Reading a nanobody interface one change at a time

The target is an IrrE N-terminal-like domain-containing protein from Clostridiaceae: MRQNEIIELARGIRKKFNTINTFEICEKLDIPISFTKLKPNIYPAYTIQVGEKPVINLNVHFTVESQLVLCAHELGHVLMHSDKIINQFNDNHNGNYEYEANLFAVALLFNQDSICIDMREMDNYMLKNLLDYNIHLKM

The starting binder is a nanobody: QVQLQESGGGLVEAGGSLRLSCLGSGLESDLFKIGWFRQAPGKEREFVASIISDFPFTNYADSVKGRFTISRDNAKNTVYLQMSSLKPEDTAVYYCAGTRRAKWDVWGQGTQVTVSS

Co-folded model of the target and the binder:
């Protein structure tokens, strides 16, 4: 049910800004991006609240293309989940939020024609694997 | 420049309904997201509901999900909060808020909702 809302949001963002470059989208939405050099297997990306603003953090050990994919996932959290995080930390169901962020990222970055399975029918494992296929460390 | 004005608050019996309105003045495309917050006496302000202005994407606090509906009428520059099955716990000052960017930086003055038992 909520899958259609997520897909429509991602497609609407893509159309509104005429791009899939998630750094450009974050710039237009004034969502700050920061960078870290932490070990890549611990924190590829994350989102934290700094004051009243969410900040997306990306690990520079990944290629720029990988950082764009990771940023798409975090942008999903910012757009869909940050309101609840601010007001209702104890009521969050983290597993469902990860599914929603992964679906948002897939819908933002891929055309349905390029995916042989309807993205509404993909579970979180399938969505994550599709995204992870494009994530690589720098040489 | 952008201002938000709430209306529609009042006294209502438990189980009743009430519709709050949030009228925006200024440029219609300035706010990315519009939402409702509430604050009961002695408590922290809490999120109630939000809608992203250009898309039908809505979020609700768990305590109001299924009872409250946020909607938008672009022709009137107005966002509504339809409240149903009201409980005494819903008694609060309700604030309309908006984001031009990533934070809630535009706020209305608030409207009182009181639910009697």

The site is mostly helical. It includes nonpolar target residues such as L9, I13, L29, L79 and M80, charged ones such as R2, K16 and D83, and a nearby strand carrying K53 and P54. Numbering runs sequentially along each chain, with no antibody scheme. All structures and binding effects here are computed; none has been measured. Each step modifies the best design so far, called the baseline, and changes are dropped unless noted.

Step 1 is D54E, in CDR2. The mutant should bind about as avidly as the baseline. The binder's aspartate forms a salt bridge with target K16, and the longer glutamate keeps it while also resting against that lysine. Either acid seems to serve.

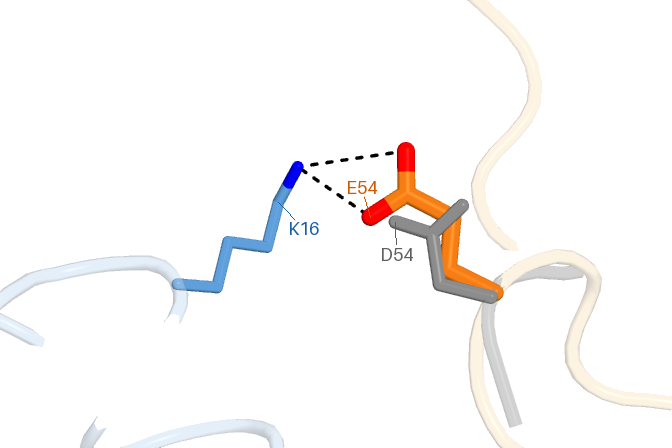
D54E beside target K16, with the old side chain gray, the new one orange and target residues blue. Throughout, dashed lines are the polar contacts of just the one model drawn; the discussion ignores those that don't recur across predictions.

Step 2 brings W104Y, in CDR3, and predicted binding gets better. The tryptophan only grazes target E52 and D83, whereas tyrosine lies against D83 and hydrogen-bonds to it. Its hydroxyl probably suits this carboxylate, which binder K33 and S50 also engage. W104Y joins the baseline.

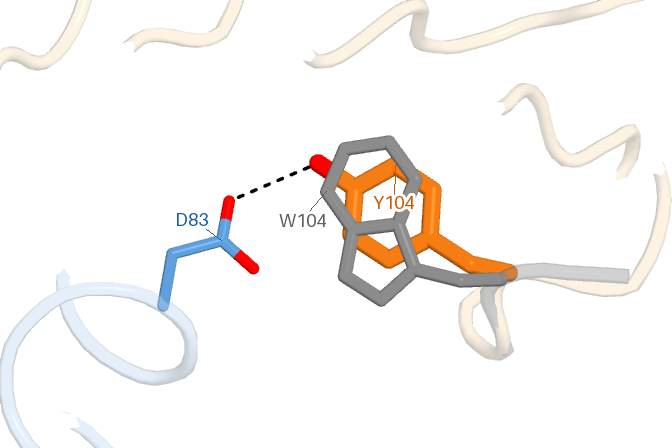
W104Y beside target D83.

In step 3, once F32P+F55G+F57I+Y104F is made, the binder is expected to grip far more loosely. No reliable binding pose emerges. In the baseline, the binder's three phenylalanines cover nonpolar target surface: F32 in CDR1 meets I13, L29 and L79, while in CDR2, F55 meets L9, G12, I13 and K16, and F57 meets R2, E5, I6, L9 and M80. All three rings go, along with the hydroxyl at 104, so no single loss can be blamed.

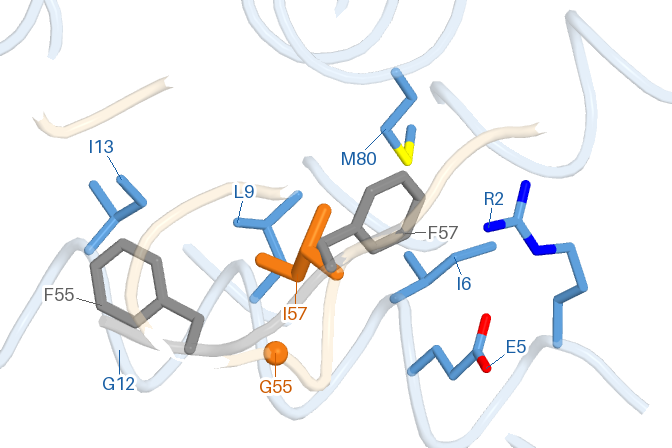
F57I and F55G laid onto the earlier pose, near target R2, I6, L9, I13 and M80.

When step 4 introduces N59A into CDR2, predicted binding is greatly weakened. The binder's asparagine hydrogen-bonds to target R2 and the backbone of M80. Alanine's methyl can do neither, and the model no longer settles on a placement, suggesting that these bonds help position the loop.

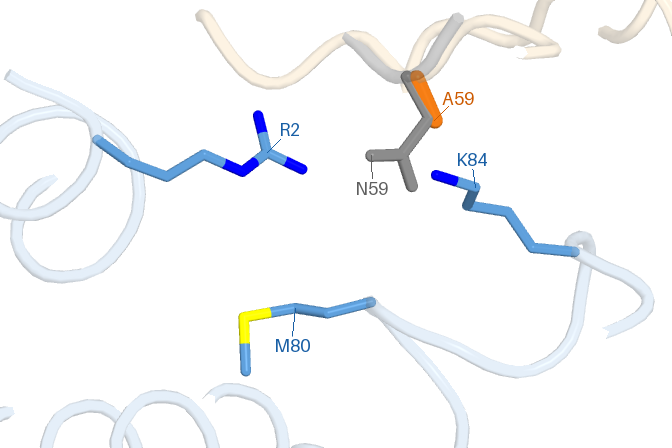
N59A near target R2, M80 and K84.

Step 5, D54S+F55Y+R101Y+Y104F versus the baseline: predicted to be much weaker. The set removes the acid facing target K16 and the hydroxyl facing D83, adds a hydroxyl to binder ring 55, and replaces the CDR3 arginine lying against target L29 and D30. With the pose uncertain, their effects cannot be separated.

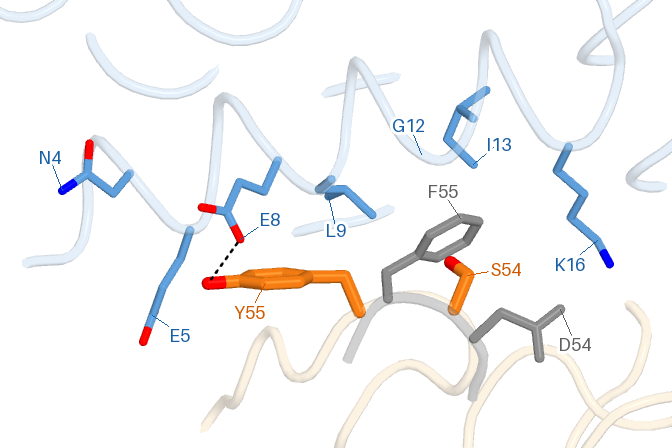
F55Y and D54S near target L9, G12, I13 and K16.

Step 6 is Y104K, and the modelled interaction suffers badly. Lysine might seem a natural partner for target D83, yet no dependable pose remains. Binder K33 already pairs with that aspartate, so a second positive charge may be a poor trade for tyrosine's ring and hydroxyl.

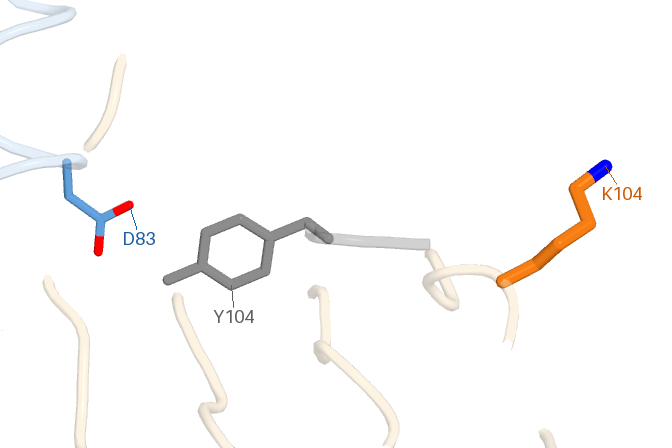
Y104K laid onto the earlier pose, beside target D83.

The step 7 mutant, F57I+A102R+K103R+Y104R, should bind far less avidly. It loses the binder's ring at 57 and puts three arginines where CDR3 met target P54, E52 and D83. Crowded charge and lost packing are both plausible causes, but there is no trustworthy structure to decide between them.

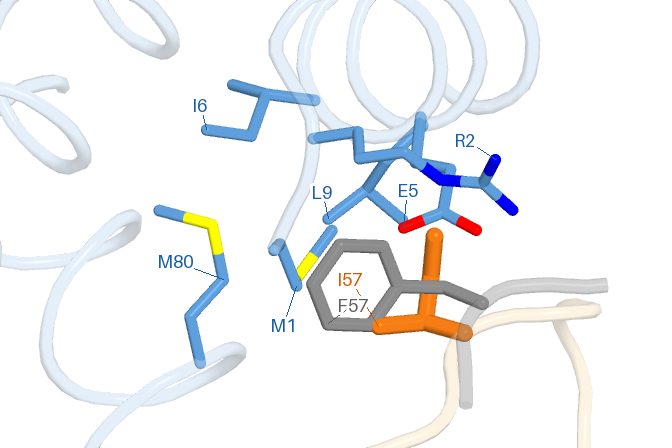
F57I near target R2, E5, I6, L9 and M80.

With D54S alone, in step 8, predicted binding gets worse. Serine is short and uncharged, and keeps no steady contact in place of the salt bridge to target K16. Neighboring binder F55 also loses touch with target I13 and K16. Since glutamate was tolerated, an acid here may help seat this stretch of CDR2.

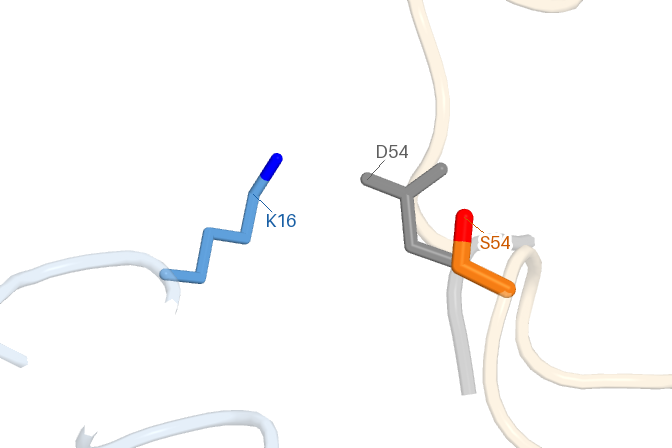
D54S beside target K16.

Once F57L is made in step 9, the computed grip is far looser. Leucine is still hydrophobic, but it lacks the flat ring that spans the target's first helix and M80, and the pose becomes unreliable. Hydrophobicity alone appears insufficient.

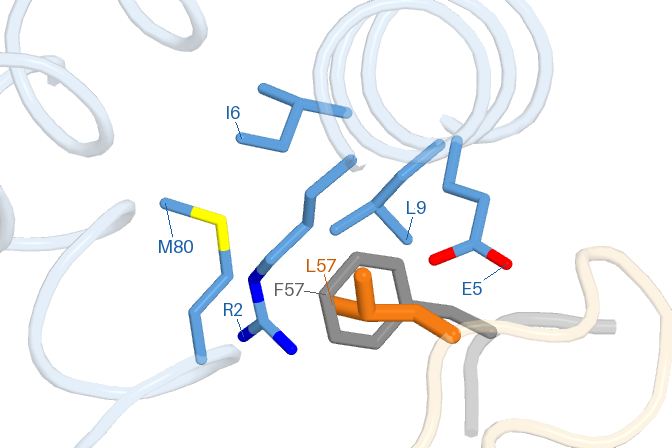
F57L among target R2, E5, I6, L9 and M80.

When step 10 introduces F57M, binding is predicted to weaken sharply. Methionine is flexible enough to adapt to many pockets, yet it too yields no convincing complex. Together with leucine, it suggests that the patch around target I6, L9 and M80 favors a broad, rigid ring.

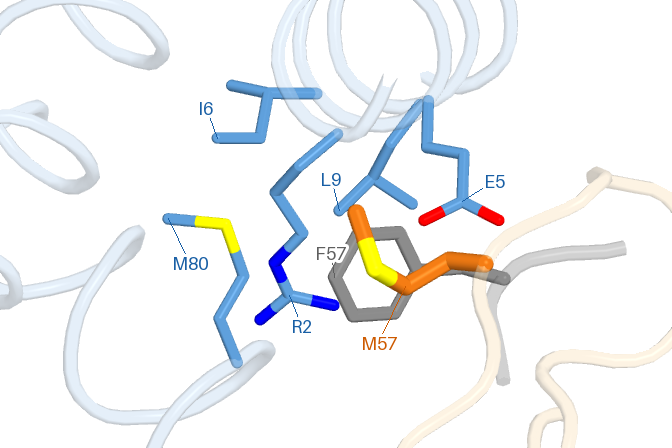
F57M among target R2, E5, I6, L9 and M80.

Step 11, F32D versus the baseline: weaker, by prediction. The change puts a carboxylate where the binder's ring lay against target I13, L29 and L79. Those side chains offer a charge no partner, which may explain the loss, although the new pose is too uncertain to inspect.

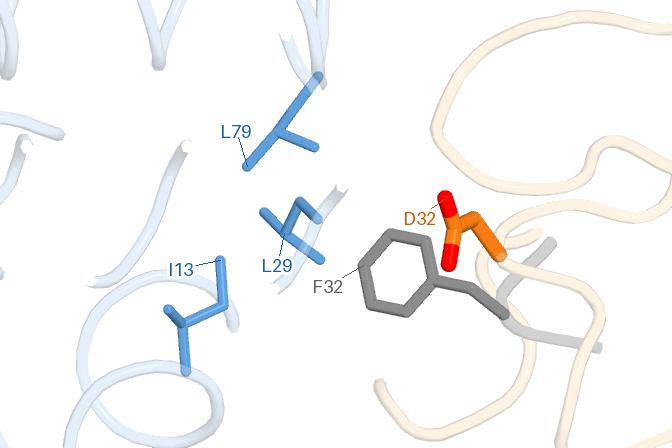
F32D near target I13, L29 and L79.

In step 12, with F32Y+D54S+F57Y+A102G, the predicted interaction suffers heavily. Both binder rings stay aromatic but gain hydroxyls in largely nonpolar surroundings, and glycine removes the methyl touching target P54. No clear pose results. D54S is already unfavorable alone, so this is no clean test of either tyrosine.

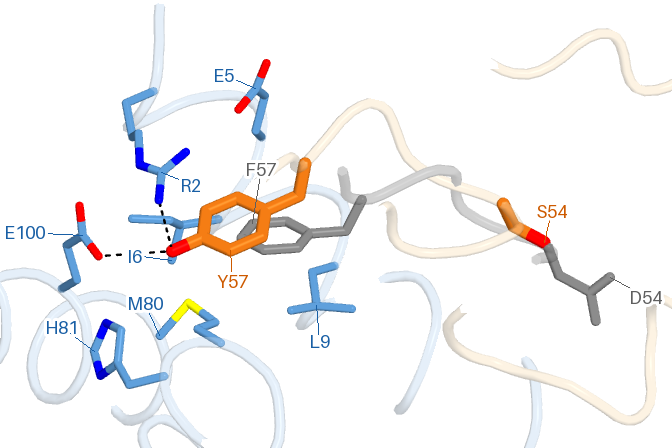
F57Y and D54S, with target residues including R2, I6, L9 and M80.

The step 13 mutant, F32I+F55H+K103N+Y104M, should bind much less avidly. The binder gives up its ring at 32, presents a more polar ring to target L9 and I13, shortens the side chain against E52 and loses the tyrosine bond to D83. The model cannot place it with confidence, and any of these could contribute.

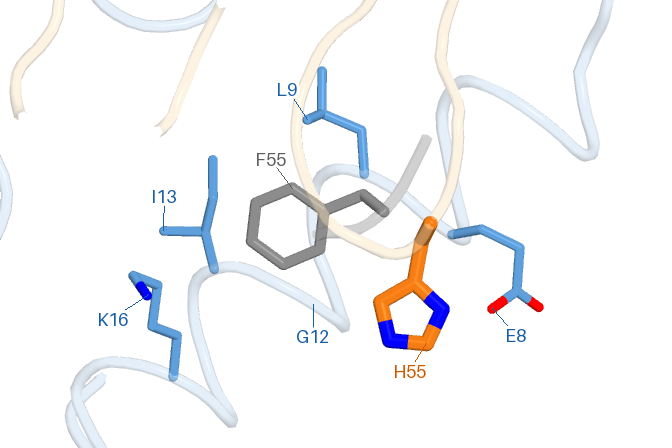
F55H near target L9, G12, I13 and K16.

As for step 14, F32Y+I52F+F55R+Y104F, computed binding gets far worse. Binder I52, a CDR2 residue touching target L9, becomes bulkier, and arginine brings positive charge close to target K16. A hydroxyl is also added at binder 32 and removed at 104. Without a credible pose, crowding and repulsion remain guesses.

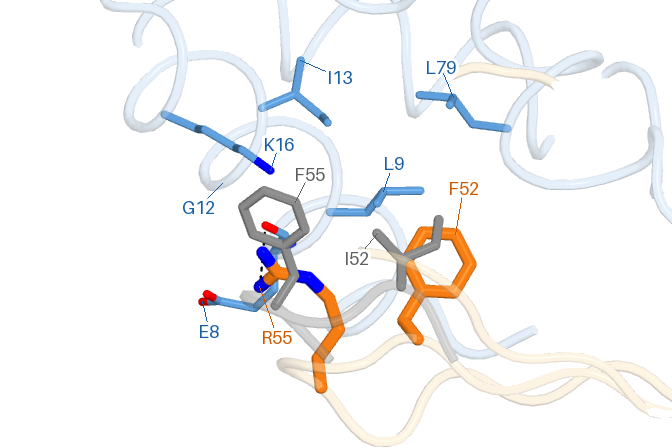
F55R and I52F near target L9, I13, K16 and L79.

Once A102I is made in step 15, the binder is expected to grip far more tightly. In the baseline, this CDR3 alanine touches only target P54, while isoleucine reaches I31 and V78 too, apparently filling a nonpolar hollow. Elsewhere, binder F32 takes over from F55 in contacting target K16, and binder K103 gains contact with target K53. A102I is carried forward.

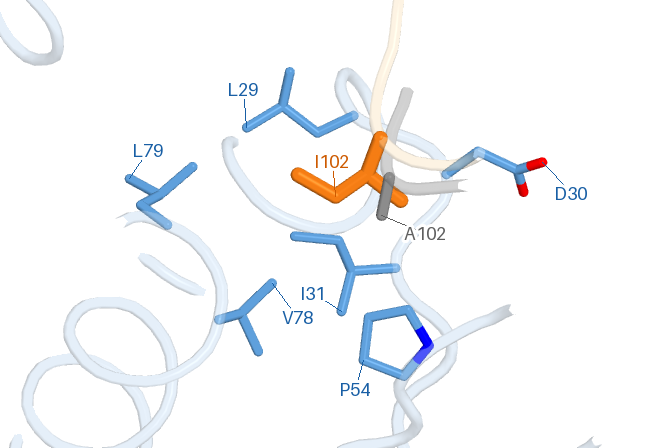
A102I among target residues including I31, P54 and V78.

When step 16 introduces D54E+F55I+P56G+K103T, predicted binding improves. Binder D54 has no steady contact in the current baseline, and glutamate just brushes target K16. Isoleucine at 55 covers target L9, G12 and I13 as the ring did. Binder position 56 makes no lasting contact before or after, threonine at 103 largely withdraws from target E52 and K53, and binder I52 loses contact with target L9 and L79. These contacts do not explain the gain. Glycine may let CDR2 relax, but no change can be credited alone. All four enter the baseline.

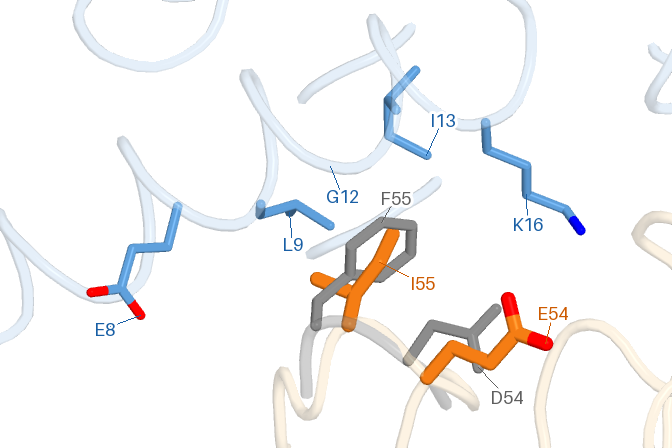
F55I and D54E near target L9, G12, I13 and K16.

Step 17, F32V versus the baseline: predicted to be far weaker. Valine is nonpolar but probably too short to span target I13, K16, L29 and L79 as the binder's ring does, and no secure pose is found. With aspartate also unfavorable, size and shape seem to matter here.

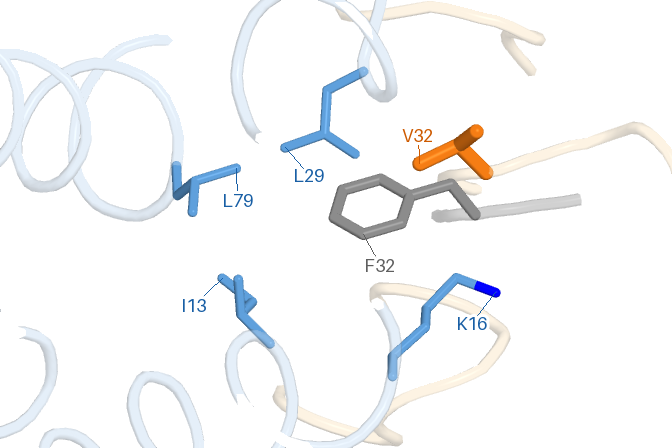
F32V near target I13, K16, L29 and L79.

In step 18, with N59F, the modelled interaction suffers greatly. Phenylalanine keeps the contact with target K84 but forfeits the hydrogen bonds to target R2 and the M80 backbone. Binder D62 gains a salt bridge with K84 while framework F47 loses touch with it. Both a small and a large nonpolar replacement fare badly at 59, which points to the amide's hydrogen bonding.

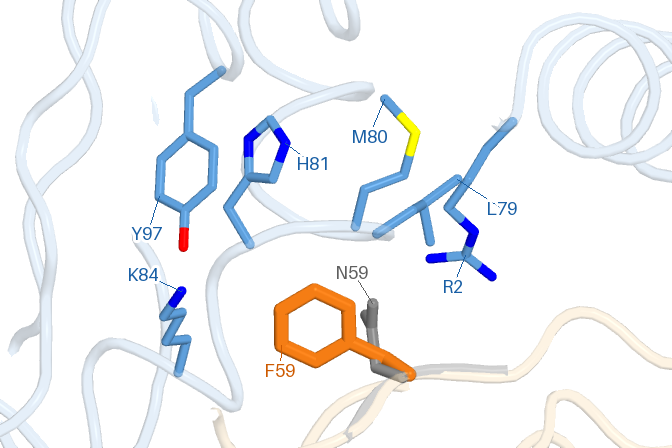
N59F near target R2, M80 and K84.

The best design overall comes from step 16 and carries D54E+F55I+P56G+A102I+K103T+W104Y. It is predicted to bind far better than the start, with a confidently modelled interface: QVQLQESGGGLVEAGGSLRLSCLGSGLESDLFKIGWFRQAPGKEREFVASIISEIGFTNYADSVKGRFTISRDNAKNTVYLQMSSLKPEDTAVYYCAGTRRITYDVWGQGTQVTVSS

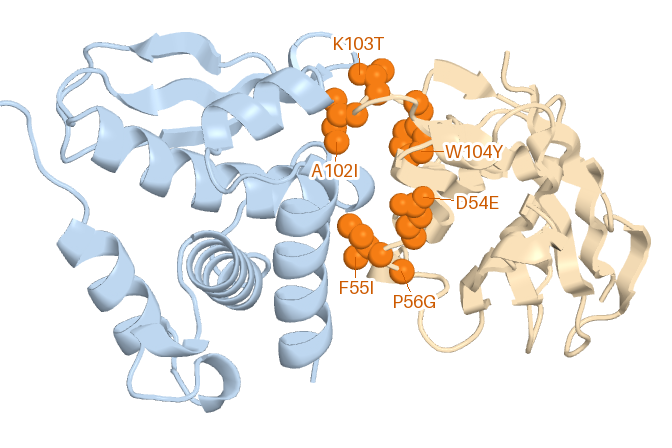
The final complex, with the target pale blue, the binder pale orange and side chains that differ from the start as orange spheres.

For this target, the predictions favor well-fitted nonpolar side chains alongside specific polar bonds. They favor phenylalanine at binder 32, against target I13, L29 and L79, and at binder 57, across target I6, L9 and M80. Isoleucine at binder 102 suits target I31, P54 and V78, and in the final model its backbone also hydrogen-bonds to that of target L29. Binder 55 can cover target L9 and I13 with phenylalanine or, in the combination tested, isoleucine.

On the polar side, they favor asparagine at binder 59 for target R2 and the M80 backbone, and tyrosine at binder 104 for target D83. Binder K33 and S50 also bond to D83, though neither was varied. An acid at binder 54 is preferable to serine, even though its salt bridge is absent from the final model. The changes to avoid, by these predictions, are smaller or charged replacements at 32, aliphatic substitutes at 57, nonpolar residues at 59 and lysine at 104.